The starting design is a 126-residue nanobody that sits against an MFS transporter from Methanobacteriaceae through its CDR1 and CDR3 loops. All structures and binding outcomes here are predicted, not measured.

Target sequence: MRRKKYEVTDFNTMIQIIDSSTTVRLGFNTDNIPYIVPLSFGYEVVDGTIILYVHSASEGHKVDLISKNSQIKVEFDNFIKYYSVGHNFTCSYNSLMAEGKIEAILDDDEKLKALNLLLNHCDFSKKIDSNAKCMKITNVYKITLSNLSCKVHD

Starting nanobody: EVQLVESGGGLVQPGGSLRLSCAASGRGFSRYSLAWFRQAPGQEREFVAGILSNDGTTLYADSVRGRFTNSRDNSKNTLYLQMNSLRAEDTAVYYCAAARVVTERDLKLLRLITYWGQGTLVTVSS

Co-folded model of the target and the binder:
């Protein structure tokens, strides 16, 4: 059921939802039950396009799903509070849905940038360089977002 | 989640100087490209100066180049704008802005700004 009064088309608000989120939910296609995984992420905006960066130590299953279909669903949500208005209970929340194209990052310079954006978003002040152990043992992916839809309920 | 608070605005005579500050609370400045915008009465908000997060490149609108200097102090989570040789046309509300962009083009686009301050008024009048 679509509730148009909570829909948000303002890109600034969409970016604020992403910036204030600590994790993202990725939905992968499967033959049966959808595979959903929450991940930490970093992001940047390039030429008006939102690019997410994620990493994974669990490479077998996700690698197989990505090779079959790189199109995924992307979800952010934040619960804020419950409150009463007259006789009704309601809540403040925001949510953002998007389509994503997920691709492995193979280039070491791009991988280094992605990992540092991820660390920065997770509030680590430490930067890594090309010699860091994680450069070799971590799978890193970029996700290009499209077809964003956003709701804000105050 | 990030709050930006400007200060340092006021009344100044033409040719005078002011220094604006923008302090962040919450998350720090290091992840954001930062900018100053201004809005005169009846005008659209316009870019004044910026600093890109990826390489520290400083940017200036042509109308302020050579007169204004922006800088950031990451230890204090503060962005500064030193405004010299002020002119009547510099009269405006000045806004601090933060965004997760990495190019000059994107930092100038109002719709890509993530956080805005509430503004500080600068009046240049004799």
């Amino acid at each position: 059921m679509r509730r148009k009064k909570y829909e948000v088309t303002d890109f600034n608000t969409m970016i604020q939802i992403i910036d204030s989120s600590t994790t993202v939910r990725l939905g992968f296609n499967t033959d049966n039950i959808p595979y959903i995984v929450p991940l930490s992420f970093g992001y940047e905006v390039v030429d008006g396009t939102i690019i997410l960066y994620v990493h994974s130590a669990s490479e077998g299953h996700k690698v197989d799903l990505i090779s079959k279909n790189s199109q995924i669903k992307v979800e952010f949500d934040n619960f804020i509070k419950y409150y009463s208005v007259g006789h009704n209970f309601t809540c403040s929340y925001n949510s953002l849905m998007a389509e994503g194209k997920i691709e492995a990052i193979l280039d070491d310079d791009e991988k280094l940038k992605a990992l540092n954006l991820l660390l920065n978003h997770c509030d680590f002040s430490k930067k890594i360089d090309s010699n860091a152990k994680c450069m070799k043992i971590t799978n890193v992916y970029k996700i290009t977002l499209s077809n964003l839809s956003c709701k804000v309920h105050d | 989640e990030v709050q930006l608070v400007e200060s340092g605005g006021g009344l100044v005579q033409p040719g005078g100087s002011l220094r604006l500050s923008c302090a962040a609370s919450g998350r720090g400045f290091s992840r954001y490209s930062l900018a100053w915008f201004r809005q005169a009465p009846g005008q659209e908000r316009e870019f004044v100066a910026g600093i890109l997060s990826n390489d520290g490149t400083t940017l200036y609108a042509d109308s302020v180049r050579g007169r204004f200097t922006n800088s950031r102090d990451n230890s204090k989570n503060t962005l500064y704008l030193q405004m010299n040789s002020l002119r009547a046309e510099d009269t405006a509300v000045y806004y601090c802005a933060a965004a997760r962009v990495v190019t000059e083009r994107d930092l100038k686009l109002l719709r890509l700004i993530t956080y805005w301050g509430q503004g500080t008024l600068v009046t240049v009048s004799s």

Numbering runs sequentially along each chain, not by an antibody scheme. In CDR1, Arg27 and Arg31 form salt bridges with target Asp123, and Tyr32 hydrogen-bonds to target Asp19. In CDR3, Arg100 pairs its backbone with target strand residue Val45, while Arg105 and Asp106 meet the target loop at Asp47. Binder residues Leu112 to Tyr115 lie along the target helix bearing Phe11, Asn12, Ile15, Gln16 and Asp19.

## Mutant 1

Is p.Ser30Asp/p.Arg31Tyr/p.Arg100Lys an upgrade or a downgrade for binding? A predicted upgrade, and it becomes the current lead.

Ser30 has no stable partner, whereas Asp30 forms a salt bridge with target Lys127. Tyr31 gives up arginine's bridge to target Asp123 but spreads its ring across target Asn116, Leu117, Asn120 and Lys127. Lys100 loses a hydrogen bond to target Tyr43 while keeping its packing and strand pairing. The new CDR1 contacts plausibly help, though no substitution is tested alone.

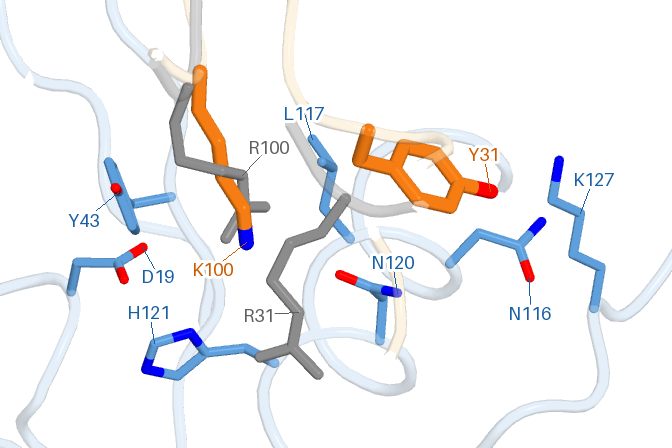
Binder p.Arg100Lys and p.Arg31Tyr, with old side chains gray and new ones orange, near target Tyr43, Leu117, Asn120 and Lys127 in blue. The close-ups each come from a single predicted structure, whose polar contacts are dashed; a bond that most other predictions lack is treated as absent in the text.

## Mutant 2

Would p.Tyr32Lys/p.Arg111Asn be preferred over the current lead? No, the lead is predicted to bind better.

Tyr32 both hydrogen-bonds to and rests against target Asp19; Lys32 offers only a salt bridge. Asn111 loses the lead's backbone hydrogen bond to target Asn12. An exposed charge pair may be a poor trade for a fitted ring, but the two effects cannot be separated.

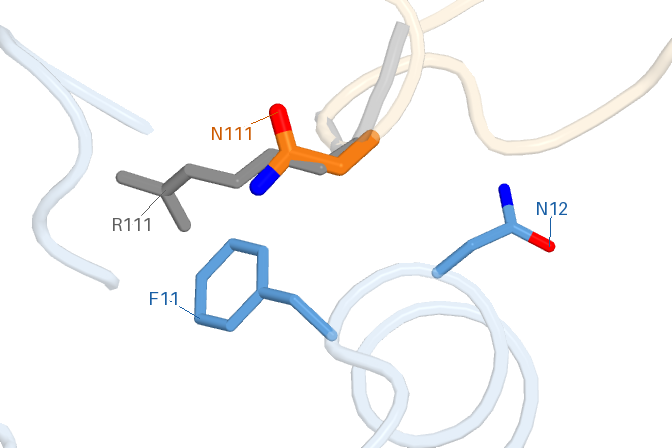
Binder p.Arg111Asn beside target Phe11 and Asn12.

## Mutant 3

Suppose p.Arg27Leu/p.Asp106Ala/p.Tyr115Phe is swapped in. Is that an upgrade? No, a large predicted downgrade.

In the lead, Arg27 hydrogen-bonds to the target backbone at Asp123, Asp106 to the target backbone at Asp47 and Gly48, and Tyr115 to target Asp19. None of the new side chains can hydrogen-bond, which may explain why the mutant cannot be placed reliably.

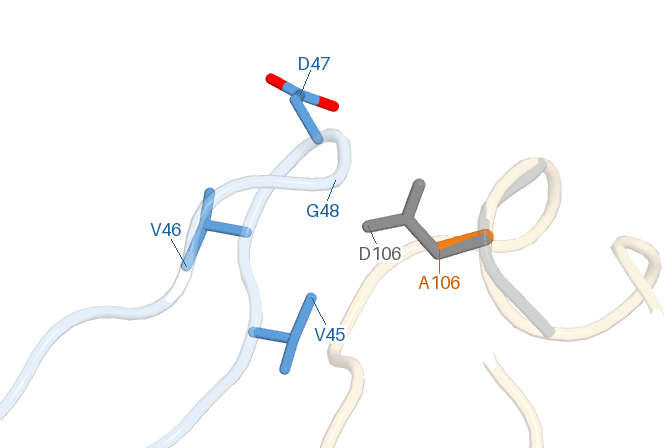
Binder p.Asp106Ala, laid onto the earlier pose, near target Val45 to Gly48.

## Mutant 4

Does p.Leu110Phe/p.Tyr115Ser lose or gain affinity? It loses predicted affinity.

Leu110 makes no lasting contact, and Phe110 only grazes target Asn12. Ser115 loses tyrosine's hydrogen bond and packing with target Asp19, and binder Thr114 stops resting against target Gln16. Serine keeps a hydroxyl but probably lacks the reach to use it.

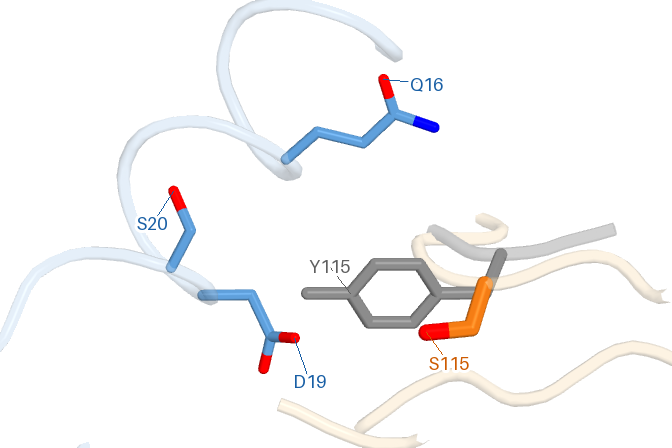
Binder p.Tyr115Ser beside target Gln16, Asp19 and Ser20.

## Mutant 5

Would dropping p.Val102Pro/p.Asp106Glu mean missing a better binder? No, predicted binding declines sharply.

Pro102 touches target Val46 as valine does. The longer Glu106 adds contact with that residue and keeps the bond to the target's Asp47 backbone, but loses the one to Gly48. Elsewhere, binder Tyr31 leaves target Asn116, Leu117 and Lys127 and gains a hydrogen bond to His121, suggesting that the CDR3 changes shift how the nanobody sits.

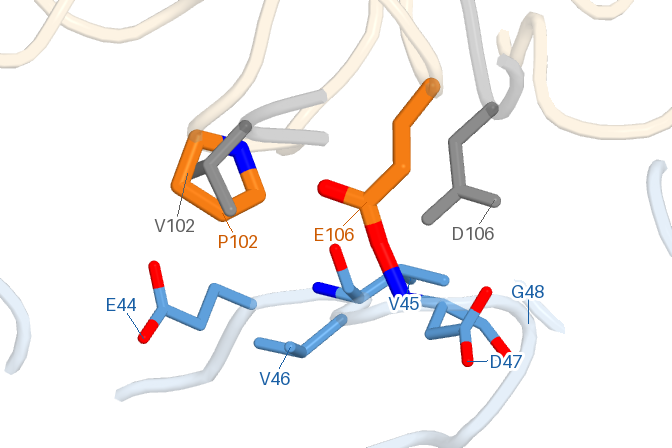
Binder p.Asp106Glu and p.Val102Pro along target Glu44 to Gly48.

## Mutant 6

Does p.Tyr31Met weaken or strengthen the grip? Neither; the predicted grip is essentially unchanged, and the lead keeps Tyr31.

Met31 retains contact with target Leu117 and Asn120 but not Asn116 or Lys127, while binder Asp30 gains a hydrogen bond to target Asn120. A long, flexible hydrophobic side chain can apparently stand in for the ring.

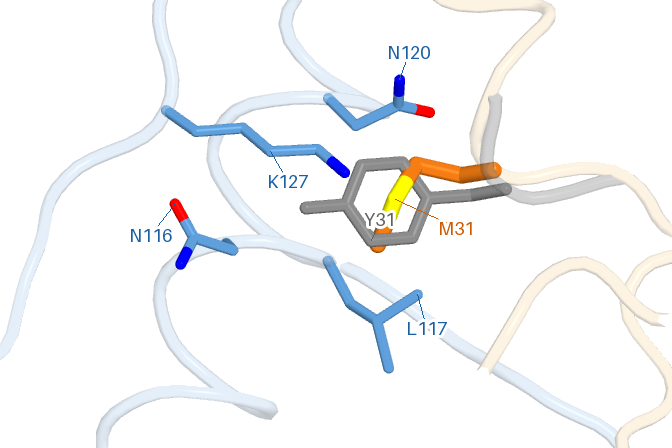
Binder p.Tyr31Met among target Asn116, Leu117, Asn120 and Lys127.

## Mutant 7

Is p.Tyr31Asn/p.Thr114Met an upgrade or a downgrade? A downgrade, by prediction.

Asn31 shrinks tyrosine's broad contact to target Asn120 alone, albeit with a hydrogen bond. Met114 keeps threonine's backbone bond to target Gln16 but no longer packs against it. Leaving target Leu117, which Met31 still covers, may be costly, though either substitution could be responsible.

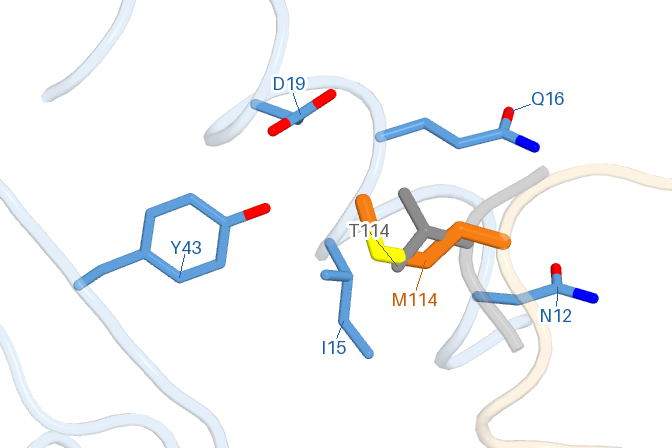
Binder p.Thr114Met near target Ile15, Gln16 and Asp19.

## Mutant 8

Would p.Tyr31Arg/p.Lys100Arg/p.Arg111Asn be preferred for engaging the target? No, the current lead is expected to bind better.

Arg31 regains its salt bridge with target Asp123 at the expense of most of tyrosine's packing. Arg100 adds a bridge to target Asp19 and a bond to the target's Tyr43 backbone, while Asn111 loses the backbone bond to target Asn12. Extra salt bridges evidently do not guarantee improvement.

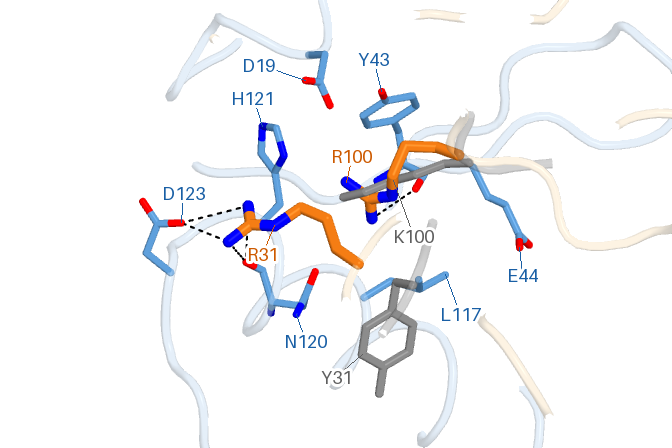
Binder p.Lys100Arg and p.Tyr31Arg with target Asp19, Tyr43, Asn120 and Asp123.

## Mutant 9

Suppose the lead takes p.Lys100Leu/p.Arg105Met/p.Ile113Val. Does binding improve? No, it is predicted to fall steeply.

The original residues touch separate places: Lys100 the target strand at Tyr43 and Val45, Arg105 target Asp47, and Ile113 target Asn12. Two positive charges vanish near an acidic surface, which could matter, but the modelled placement is too uncertain to reveal a cause.

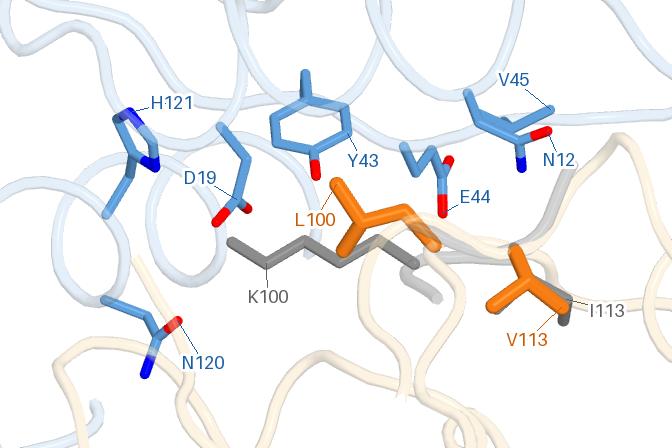
Binder p.Lys100Leu and p.Ile113Val, laid onto the earlier pose, near target Asn12, Tyr43 and Val45.

## Mutant 10

Does p.Asp106Asn/p.Ile113Gln gain or lose affinity? It suffers a large predicted loss, with no dependable binding geometry.

Asparagine matches Asp106 in size, but a neutral amide generally accepts backbone hydrogen bonds less strongly than a carboxylate. Ile113 bonds to target Asn12 through its backbone, so glutamine there might act indirectly, through loop shape.

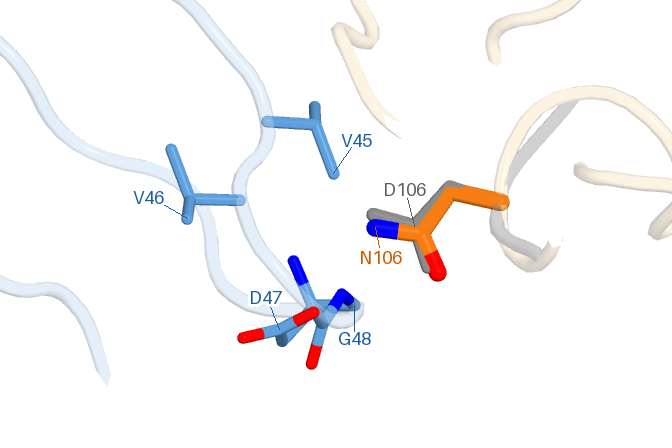
Binder p.Asp106Asn, overlaid on the earlier pose, beside target Val45 to Gly48.

## Mutant 11

Would discarding p.Arg105Lys/p.Arg111Ser mean missing a better binder? Yes, it is predicted to bind better and becomes the current lead.

Lys105 lets go of the salt bridge to target Asp47. Ser111 loses the backbone bond to target Asn12, merely brushing it and neighbouring Phe11. These contacts do not explain the gain, but they suggest that both old interactions are dispensable.

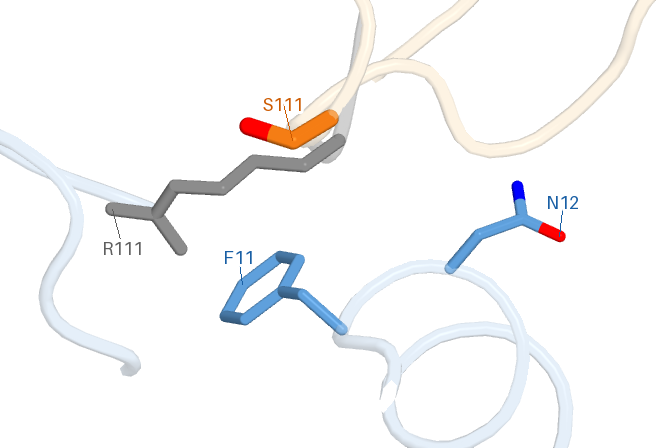
Binder p.Arg111Ser beside target Phe11 and Asn12.

## Mutant 12

Does p.Asp30Ser/p.Tyr31Val/p.Ser111Ala strengthen or weaken the grip? It greatly weakens the modelled grip.

Ser30 loses the salt bridge to target Lys127. Val31 keeps target Leu117 and Asn120 but loses Asn116 and Lys127, while Ala111 stays as peripheral as serine. Since the tolerated Met31 has the same partners as Val31, the missing bridge or valine's short, branched shape may be the problem.

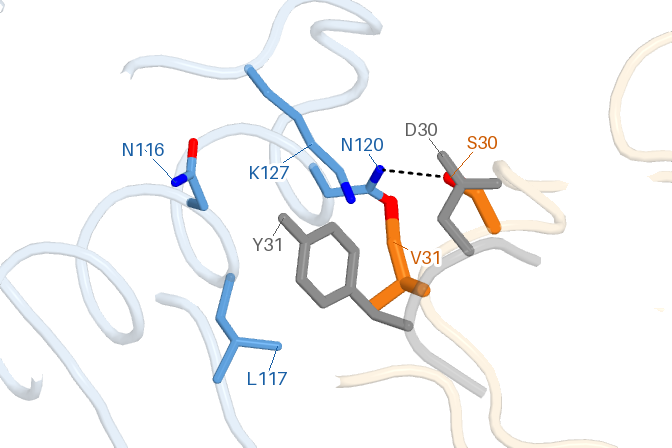
Binder p.Tyr31Val and p.Asp30Ser near target Asn116, Leu117, Asn120 and Lys127.

## Mutant 13

Is p.Arg27Lys/p.Tyr31Thr/p.Asp106Asn a step up or down for binding? A large predicted step down, with no trustworthy placement.

In the current lead, Arg27 hydrogen-bonds to target His121 and the target's Asp19 backbone, a span lysine may struggle to reproduce. Thr31 offers less packing surface than tyrosine, and Asn106 again removes the carboxylate. Any of these could contribute.

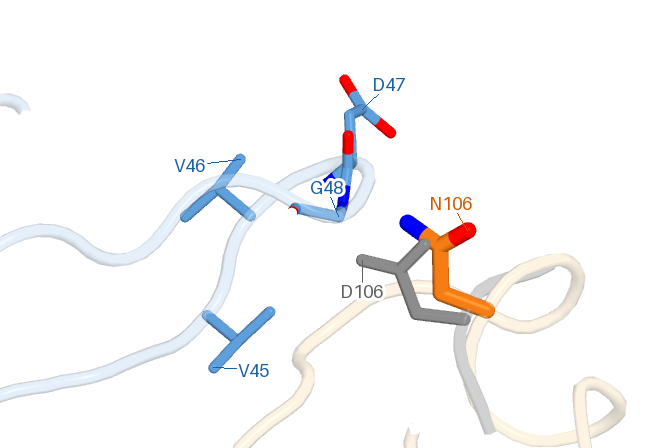
Binder p.Asp106Asn, set on the earlier pose, with target Val45 to Gly48.

## Mutant 14

Would p.Gly28Asn be preferred over the current lead? Yes, it is predicted to bind better and takes over as lead.

Gly28 only skims target Asn120, whereas Asn28 hydrogen-bonds to it. Binder Arg27 also gains a salt bridge with target Asp19, and binder Tyr115 settles against target Gln16. This substitution earns the credit alone, probably through both its new bond and these adjustments.

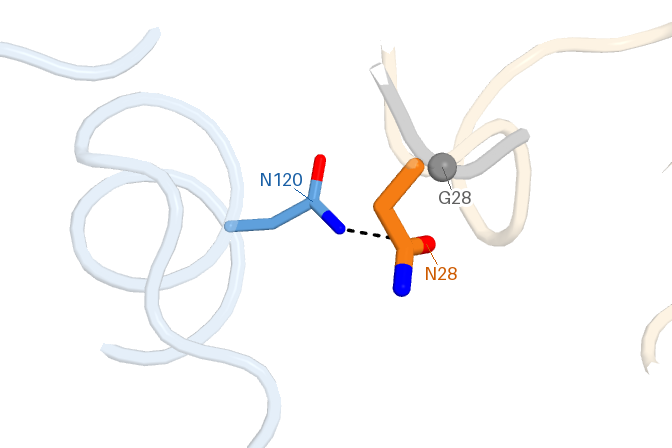
Binder p.Gly28Asn beside target Asn120.

## Mutant 15

Suppose p.Asn28Leu/p.Tyr32Ile/p.Asp106Thr goes in. Is that an upgrade? No, a severe computed downgrade, and the binding position becomes uncertain.

Leu28 and Ile32 lack the polar groups their predecessors offer to target Asn120 and Asp19. Thr106 replaces the carboxylate at target Asp47 and Gly48 with a branched, neutral group. Hydrogen bonding likely suffers at several sites together.

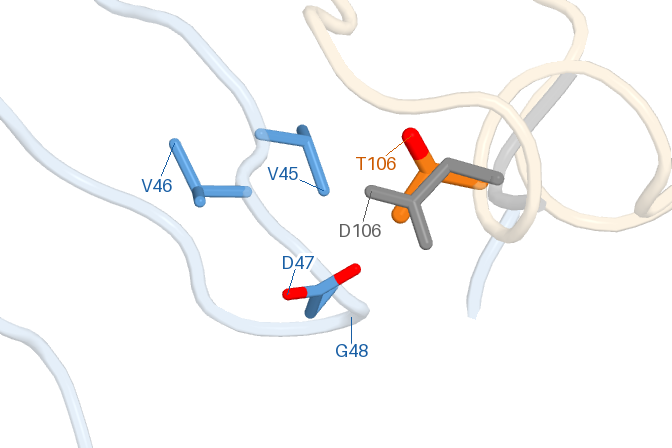
Binder p.Asp106Thr near target Val45 to Gly48.

## Mutant 16

Does p.Asp106Arg lose or gain affinity? It loses a great deal of predicted affinity.

Binder Asp106 lies close to the like-charged target Asp47, so a positive residue looks attractive. Yet Arg106 alone leaves the nanobody without a reliable fit. Aspartate's hydrogen bonds to the target backbone at Asp47 and Gly48 probably outweigh the repulsion, and bulky arginine, a donor, cannot take an acceptor's role.

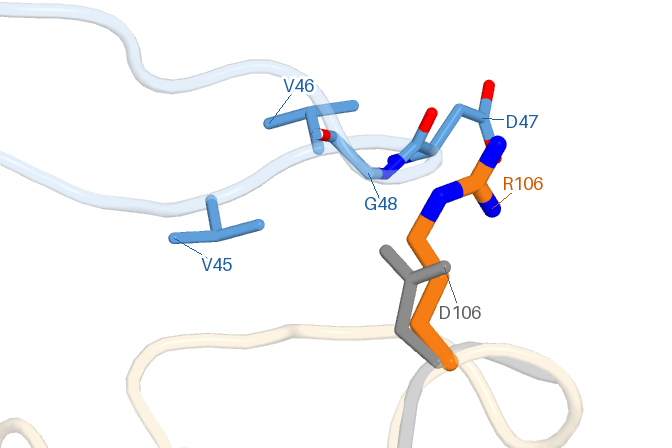
Binder p.Asp106Arg, laid onto the earlier pose, beside target Val45 to Gly48.

## Mutant 17

Would leaving out p.Thr103Gly/p.Asp106Tyr/p.Leu112Ile mean missing a better binder? No, predicted binding is far worse, and no convincing complex emerges.

Thr103 hardly contacts target Asp47, but glycine may loosen CDR3. Tyr106 puts a large ring in place of the compact carboxylate, and Ile112 reshapes the side chain lying against target Phe11 and Gly48. Position 106 is a likely cause, though not isolated here.

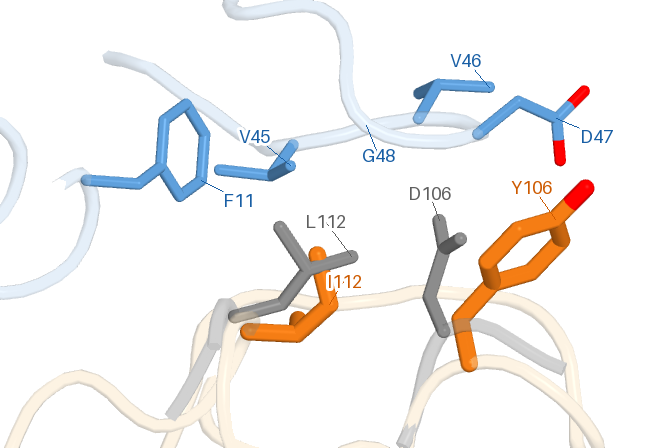
Binder p.Asp106Tyr and p.Leu112Ile near target Phe11 and Val45 to Gly48.

## What the target favors

The best design is mutant 14, predicted to bind far better than the start, with a confidently modelled interface. It carries p.Gly28Asn/p.Ser30Asp/p.Arg31Tyr/p.Arg100Lys/p.Arg105Lys/p.Arg111Ser.

Final nanobody: EVQLVESGGGLVQPGGSLRLSCAASGRNFDYYSLAWFRQAPGQEREFVAGILSNDGTTLYADSVRGRFTNSRDNSKNTLYLQMNSLRAEDTAVYYCAAAKVVTEKDLKLLSLITYWGQGTLVTVSS

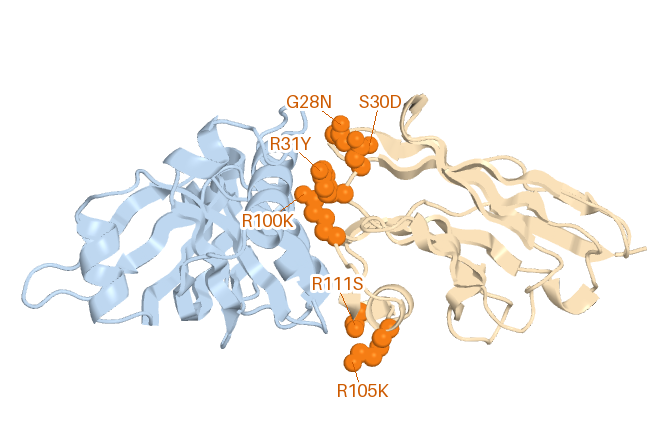
The final complex, with the target pale blue, the binder pale orange and side chains that differ from the start as orange spheres.

In CDR1, the predictions favor Asn28 bonding to target Asn120, and tyrosine or methionine at 31 covering target Leu117 and Asn120. Binder Asp30 may help, although its bridge to target Lys127 is not among the final contacts. Target Asp19 gathers hydrogen bonds from binder Arg27, Tyr32 and Tyr115. Mutants replacing these long donors all fare worse, though each carries other substitutions too.

In CDR3, the favored arrangement pairs the Lys100 backbone with target Val45, rests hydrophobic Leu112 on target Phe11, and bonds the Ile113 and Thr114 backbones to target Asn12 and Gln16. Binder positions 105 and 111 do not need arginine. The clearest preference is for aspartate at binder position 106: every mutant replacing it is predicted to be far worse, although only arginine is tested alone.

The predictions thus argue against small residues at binder position 31, against removing the donors around target Asp19, and against sacrificing close packing or Asp106's hydrogen bonds for an apparently better charge match.